Mutations in a minibinder against a Roseobacteraceae polyketide cyclase/dehydrase

The starting design is a helical minibinder of 94 residues, modelled against a Roseobacteraceae protein of the polyketide cyclase/dehydrase and lipid transport family.

Target sequence: MKFSTREDISAPIDSVWETVTDFRSFERRALRNGIEVTRKADDQAGLGAGWTLRFSFRGSQRTLETEVTGCEPPNNMEFSGHVGGLDTVFTVELVALSQSVTRVMISLEVKPATLPARIMIQTAKLAKGKLDKRFRTQVGKYIKQIASA

Starting design: PDLSPEEYDEELVKSVIPEAREALDALGFLLGGEGEDDEVDRLFDRVMSSEKLQKALREFFSEVPEDDEDKIDEKEEYLLETIEREVAKLLASQ

Folding the sequences together gives this model.
């Protein structure tokens, strides 16, 4: 199951890349939202950087393990993750359309890793349109934050 | 061990719904924790309480051969097709 969106923003690609790779800012936003963040290996920046995120969601403790699995500055950042029986690939791709305009393309691929997760995916497939809209809305907010940094 | 083989299989069936719910909650978190879209949650709850789904789960766990991977894959695919049909029925009934 894959979700994607794109937007063109008025910022140079190197400035956008610096914002996307500002992991301390990501960690601060996560902490503000009540998410505990643990770095796996502090001696890695970019490829191989990883986090354990612990959070409460709908009354239960959850854990997301995530790691940078691709990093091609200034164009491509890829994260793999695992949470709740789901394997994920999150991708940020940047294309310079000019010196002052960057195309931001963001995708999330979700694969079930367990039978219960496969059952959930079969249920969610028929509501994909609503989930697509939710993804575009939330990612659009994130992209606007990048544009105003 | 405190559980017979049949009691253990029933414990597996009972665990599927909460684990599937955990996966749905994980998906909701990944798509953005601020949104409240109860329609997907209600659809999930209706499917998971469907008698046809619960019967299919019981059959899957009680009839799975211990060491026949091809039969396990066929039964899993049948289970997933059953779920797809139940979801389609519930959407059409609205």
């Amino acid at each position: 199951m894959k979700f994607s969106t794109r937007e063109d923003i008025s910022a140079p690609i190197d400035s956008v890349w610096e914002t996307v790779t500002d992991f301390r800012s990501f960690e601060r936003r996560a902490l503000r939202n009540g998410i505990e963040v643990t770095r796996k290996a502090d001696d890695q920046a970019g490829l191989g950087a990883g986090w354990t995120l612990r959070f409460s969601f709908r009354g239960s403790q959850r854990t997301l393990e995530t790691e940078v699995t691709g990093c091609e500055p200034p164009n491509n950042m890829e994260f793999s993750g695992h949470v709740g029986g789901l394997d994920t690939v999150f991708t940020v791709e940047l294309v310079a359309l000019s010196q002052s305009v960057t195309r931001v393309m963001i995708s999330l691929e979700v694969k079930p890793a367990t039978l219960p997760a496969r059952i959930m995916i079969q249920t969610a497939k028929l509501a994909k349109g609503k989930l697509d809209k939710r993804f575009r809305t939330q990612v659009g907010k994130y992209i606007k934050q990048i544009a105003s940094a | 061990p405190d559980l017979s083989p049949e009691e253990y299989d029933e414990e597996l069936v009972k665990s599927v719904i909460p684990e599937a719910r955990e996966a749905l909650d994980a998906l909701g978190f990944l798509l953005g924790g601020e949104g409240e879209d109860d329609e997907v949650d209600r659809l999930f709850d209706r499917v998971m309480s469907s008698e046809k789904l619960q019967k299919a789960l019981r059959e899957f766990f009680s009839e799975v051969p211990e060491d026949d991977e091809d039969k396990i894959d066929e039964k899993e695919e049948y289970l997933l097709e059953t779920i797809e049909r139940e979801v389609a029925k519930l959407l059409a009934s609205q």

Binder helix 1 lies between the target's strands and its helical stretch from Leu115 to Gln138, while helices 2, 3 and 4 cover the outside of that stretch. The contacts are mostly hydrophobic, with salt bridges from acidic binder residues to target Arg58, Arg62, Arg118 and Lys130. All structures and binding outcomes here come from computation, not experiment.

Mutant 1. E39Y replaces a helix 2 glutamate that forms a salt bridge with target Lys130. Predicted binding is unchanged, and the starting design is retained. The tyrosine lies against target Ala127 and Lys130, so added packing may offset the lost charge pair.

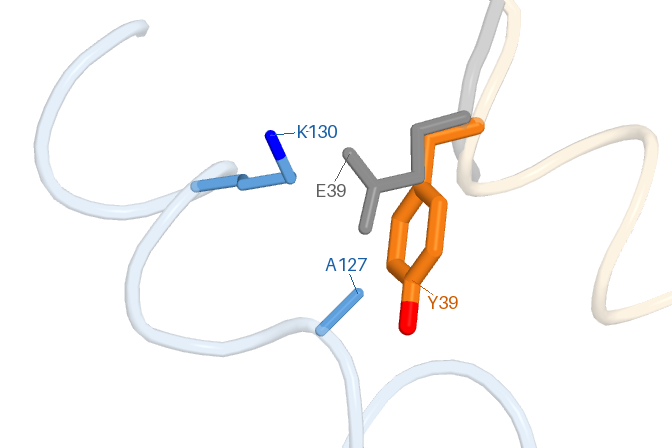
E39Y beside target Ala127 and Lys130, with the old side chain gray, the new one orange and target residues blue. In every panel, a dashed line is a polar contact in that particular model; the description keeps to bonds found in a majority of the models.

Mutant 2. R21L/L30F/G35K alters the starting design in helix 1 and the following loop. Arg21 sits near the like-charged target Arg58, Leu30 rests on target Val83 and Thr88, and Gly35 grazes target Arg134. Predicted affinity falls, and the mutant is dropped. The model cannot place this binder reliably, so its contacts offer no explanation.

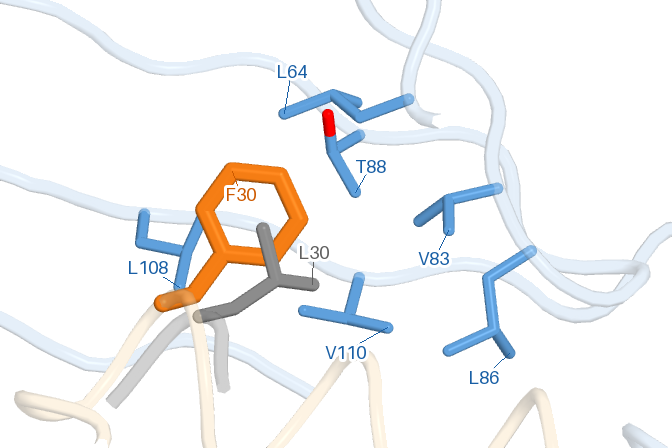
L30F among target Leu64, Val83, Leu86, Thr88, Leu108 and Val110.

Mutant 3. L91F changes a helix 4 leucine that touches target Leu126. It is predicted to boost binding and becomes the best design so far. Phe91 keeps the same partner, while binder Val47 loosens from target Thr123. A hydrophobic side chain with longer reach probably covers Leu126 more fully.

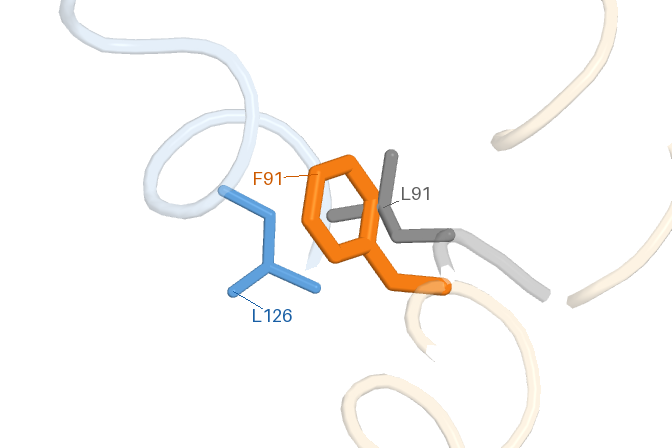
L91F next to target Leu126.

Mutant 4. F29L/G35E/E77Q is made on the L91F design. Phe29 in helix 1 meets target Phe55 and Phe57, Gly35 brushes target Arg134, and Glu77 in helix 4 pairs with target Arg118. The combination is expected to hurt and is set aside. Leu29 still reaches both rings, but Glu35 and Gln77 have no lasting target contact, and binder Glu39 stops packing against target Lys130. Reduced aromatic contact and the missing salt bridge are both plausible causes.

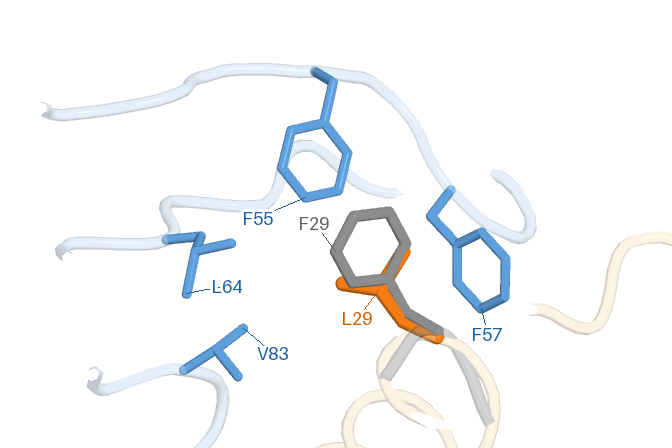
F29L near target Phe55, Phe57, Leu64 and Val83.

Mutant 5. A20S/E34A/F44I changes Ala20 in helix 1, which touches target Pro116, the unengaged loop residue Glu34, and Phe44 in helix 2, which covers target Met120. Predicted affinity falls sharply, so none is kept. Ser20 hydrogen-bonds to the Pro116 backbone, Ala34 skims target Phe57 and Arg134, and Ile44 contacts target Met120 and Thr123. Elsewhere, packing on target Phe57, Leu115 and Lys130 thins. Removing the ring at position 44 may unsettle the wider fit, although its effect is not isolated.

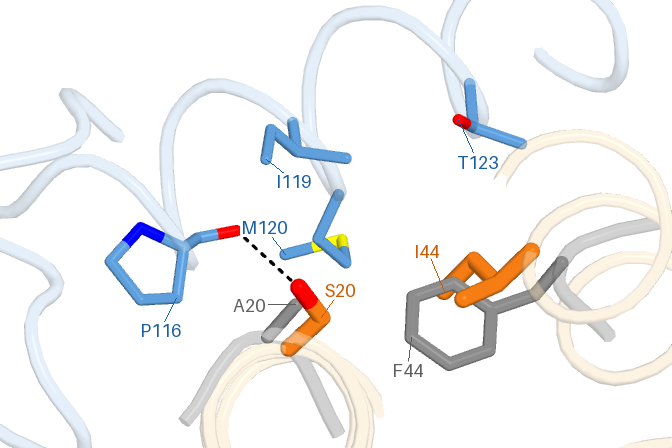
A20S and F44I with target Pro116, Ile119, Met120 and Thr123.

Mutant 6. V16A shortens a helix 1 valine that, in the L91F design, leans on target Pro116. The mutant is predicted to bind much worse and is discarded. No dependable bound arrangement emerges. The valine may help seat helix 1 in this design, but there are no new contacts to confirm that.

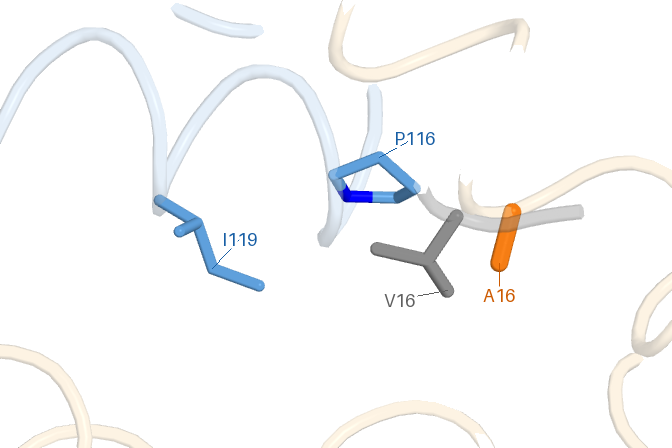
V16A beside target Pro116 and Ile119.

Mutant 7. A20M/E36R/V47I replaces Ala20 beside target Pro116, loop residue Glu36 against target Arg58, and Val47 in helix 2, which only just reaches target Thr123. Predicted binding is reduced, leaving L91F as the best design so far. Met20 spreads over target Pro116, Ile119 and Met120, Ile47 remains marginal, and Arg36 has no stable partner. Charge repulsion from Arg58 could contribute, as could crowding by the methionine, since contacts along helices 2 to 4 shift.

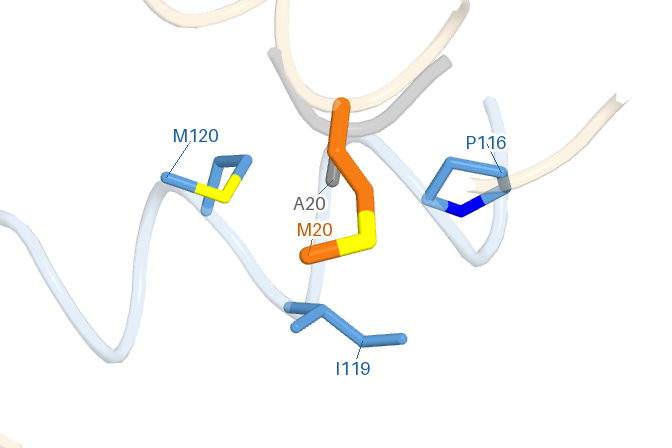
A20M against target Pro116, Ile119 and Met120.

Mutant 8. A20S/L80M pairs the serine substitution beside target Pro116 with a change to Leu80 in helix 4, which contacts target Arg118 and Ile119. Predicted affinity rises, and both mutations join L91F in the best design so far. Ser20 keeps the packing on Pro116 and hydrogen-bonds to its backbone. Met80 extends to target Gln122, which binder Glu84 and Val87 now also touch. Either the hydrogen bond or the flexible methionine could account for the gain, and A20S alone seems unlikely to explain the loss in mutant 5.

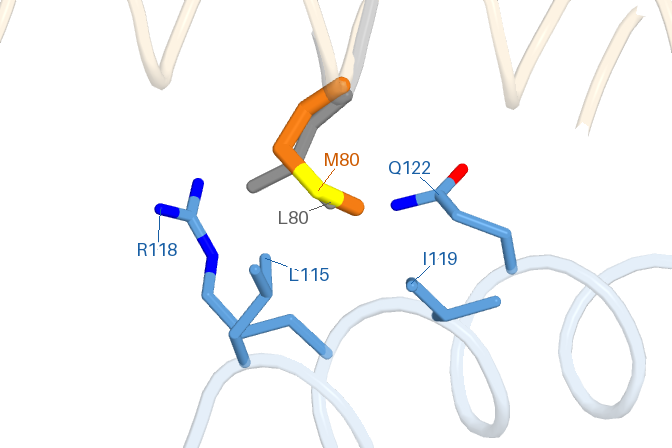
L80M with target Leu115, Arg118, Ile119 and Gln122.

Mutant 9. E19S/F44Y/E84R changes Glu19 in helix 1, Phe44 in helix 2 and Glu84 in helix 4, which rest on target Pro116, Met120 and Gln122, respectively. It is predicted to diminish binding greatly and is not carried forward. Ser19 still meets Pro116, but Tyr44 trades Met120 for target Thr123, Arg84 hardly reaches Gln122, and binder Ser20 loses its hydrogen bond. The tyrosine hydroxyl may fit poorly, and replacing two glutamates probably weakens attraction to this basic target surface.

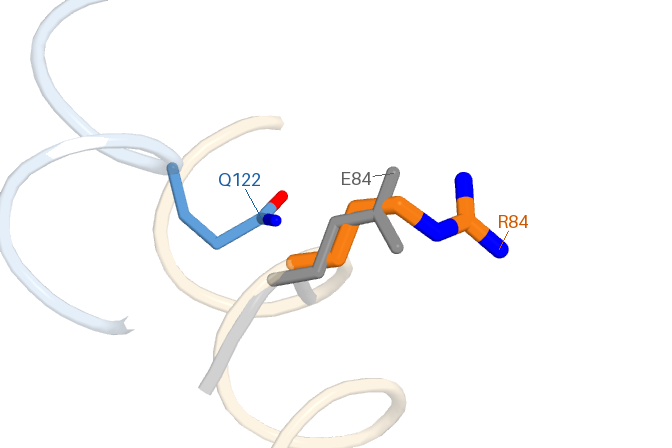
E84R near target Gln122.

Mutant 10. P18A/E34D/V87A alters Pro18 in helix 1, which has no persistent target contact, loop residue Glu34, which grazes target Gln138, and Val87 in helix 4, which touches target Gln122 and Leu126. Predicted binding is improved, and all three enter the best design so far. Ala18 stays off the target, Asp34 brushes target Phe57, and Ala87 sits against target Thr123 and Leu126. Binder Met80 gains a backbone hydrogen bond to Gln122, and Val47 and Met48 engage target Thr123 and Ile119, though some neighboring contacts lapse. The smaller alanine may let helix 4 settle closer, or removing the proline may steady helix 1.

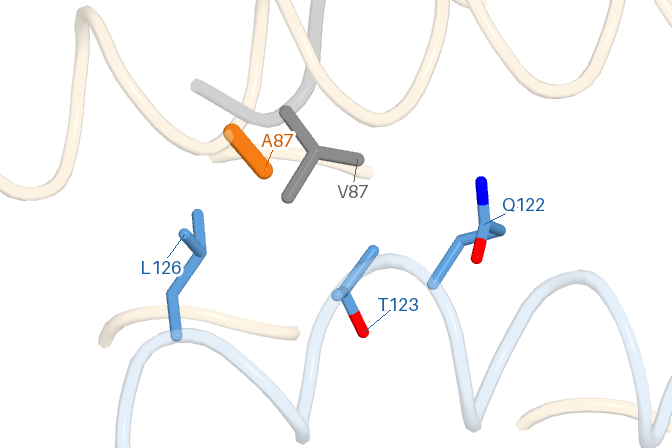
V87A with target Gln122, Thr123 and Leu126.

Mutant 11. F44G/A88V removes the helix 2 ring that covers target Met120 and enlarges a helix 4 alanine on target Leu126. The mutant is predicted to bind worse and is dropped. Val88 keeps its partner, but Gly44 scarcely touches the target. Despite new packing by binder Ser20 and Leu43, Leu27 loses target Met120 and Met48 loses target Ile119. Glycine probably leaves a gap and destabilizes the helix, though the valine may also contribute.

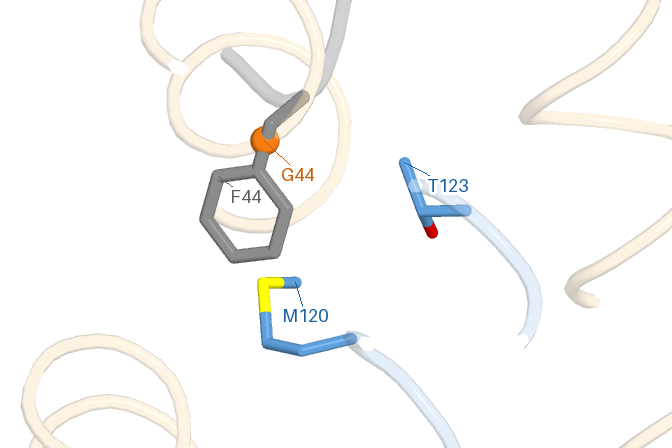
F44G beside target Met120 and Thr123.

Mutant 12. V16A is now made on mutant 10, where Val16 only lightly touches target Pro116 and Ile119. Predicted affinity stays about level, and the valine is retained. Ala16 just reaches Pro116, and binder Phe29 loses target Ile35. The contrast with mutant 6 suggests that the intervening mutations have made the interface less dependent on this side chain.

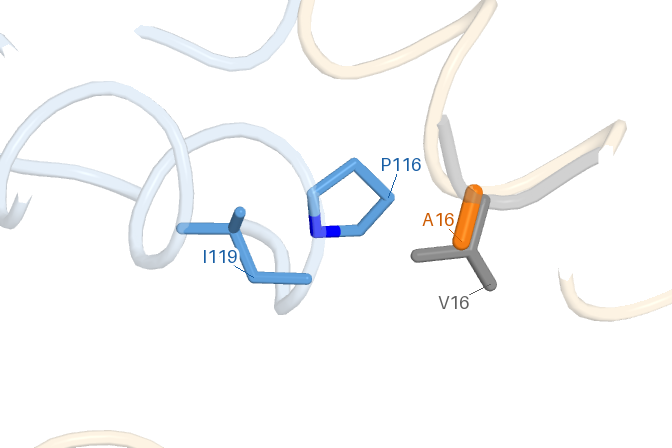
V16A near target Pro116 and Ile119.

Mutant 13. L31W enlarges a helix 1 leucine that nestles among target Phe3, Leu131, Arg134 and Phe135. This mutation is expected to hurt and is not adopted. Trp31 keeps those partners and adds target Leu108 and Gln138. The added contacts do not explain the loss, but the bulky indole may strain a pocket better matched to leucine.

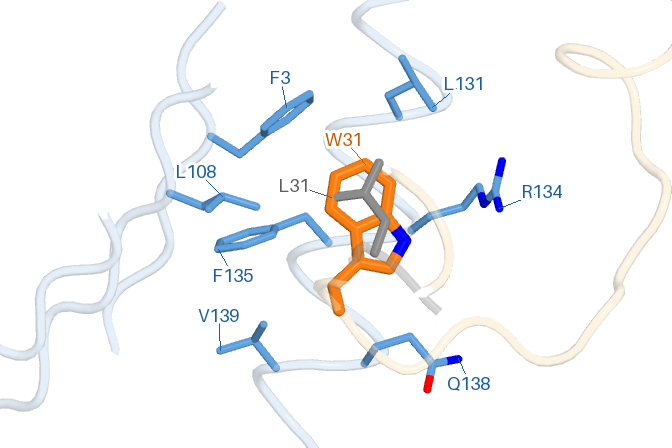
L31W among target Phe3, Leu108, Leu131, Arg134, Phe135 and Gln138.

Mutant 14. F91M replaces the helix 4 ring lying on target Leu126. Predicted binding is essentially unchanged, so Phe91 stays. Methionine makes the same contact, suggesting that hydrophobic reach matters more here than aromaticity.

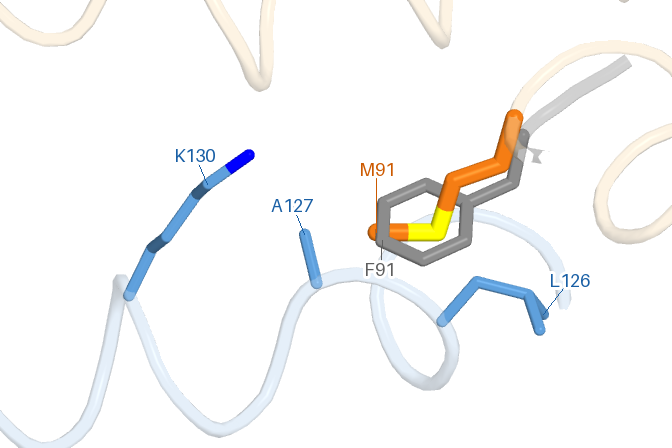
F91M with target Leu126, Ala127 and Lys130.

Mutant 15. L30Q/L31V changes adjacent helix 1 leucines, the first on target Val83 and Thr88 and the second in the pocket between target Phe3 and Phe135. Predicted affinity falls, and both leucines are kept. Gln30 holds Val83 and hydrogen-bonds to Thr88, while Val31 no longer reaches target Leu131 or Arg134. Burying a polar amide and underfilling the pocket may each be costly.

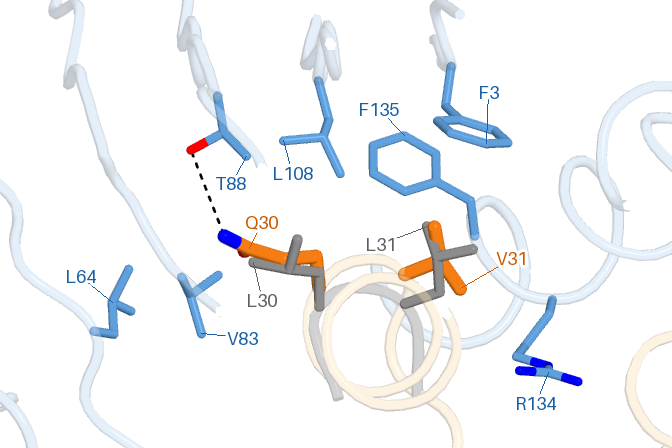
L30Q and L31V with target Phe3, Val83, Thr88, Arg134 and Phe135.

The best design overall is mutant 10, carrying P18A/A20S/E34D/L80M/V87A/L91F. It is predicted to bind far better than the starting design, and its interface is modelled with confidence.

Final design: PDLSPEEYDEELVKSVIAESREALDALGFLLGGDGEDDEVDRLFDRVMSSEKLQKALREFFSEVPEDDEDKIDEKEEYLMETIEREAAKLFASQ

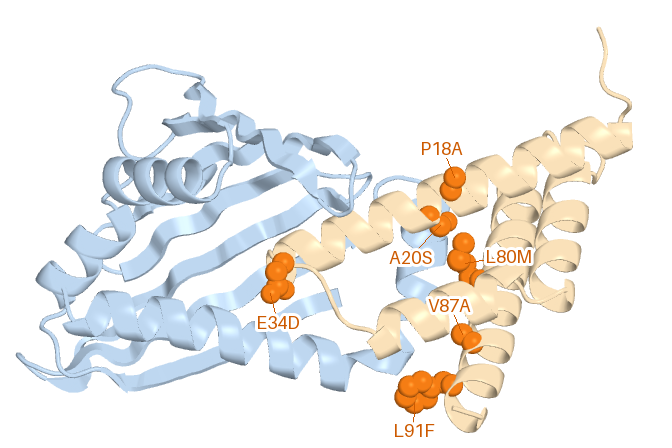
The final complex, with the target pale blue, the binder pale orange and side chains that differ from the start as orange spheres.

For this target, the predictions favor a hydrophobic helix 1: Phe29 against target Phe55 and Phe57, Leu30 on target Val83 and Thr88, and a medium-sized Leu31 between target Phe3 and Phe135. Binder Ala23, Leu24, Leu27 and Phe44 cover target Met120. Along the target's helical stretch, they favor a small hydrogen-bond donor at binder position 20, methionine at 80 and alanine at 87, though each arrives with other mutations. Position 91 suits a far-reaching hydrophobic residue, phenylalanine or methionine, over target Leu126.

Around this core, the favored design keeps acidic side chains. Binder Glu22, Asp25 and Asp41 face target Arg58 and Arg62, Glu76 and Glu77 face target Arg118, and Asp37 faces target Arg134. Position 39 accepts glutamate or tyrosine.

The predictions argue against tryptophan at binder position 31. On weaker evidence from combined mutations, they also disfavor shrinking Phe29 or Leu31, replacing Leu30 or Phe44, and adding positive charge near the target's arginines.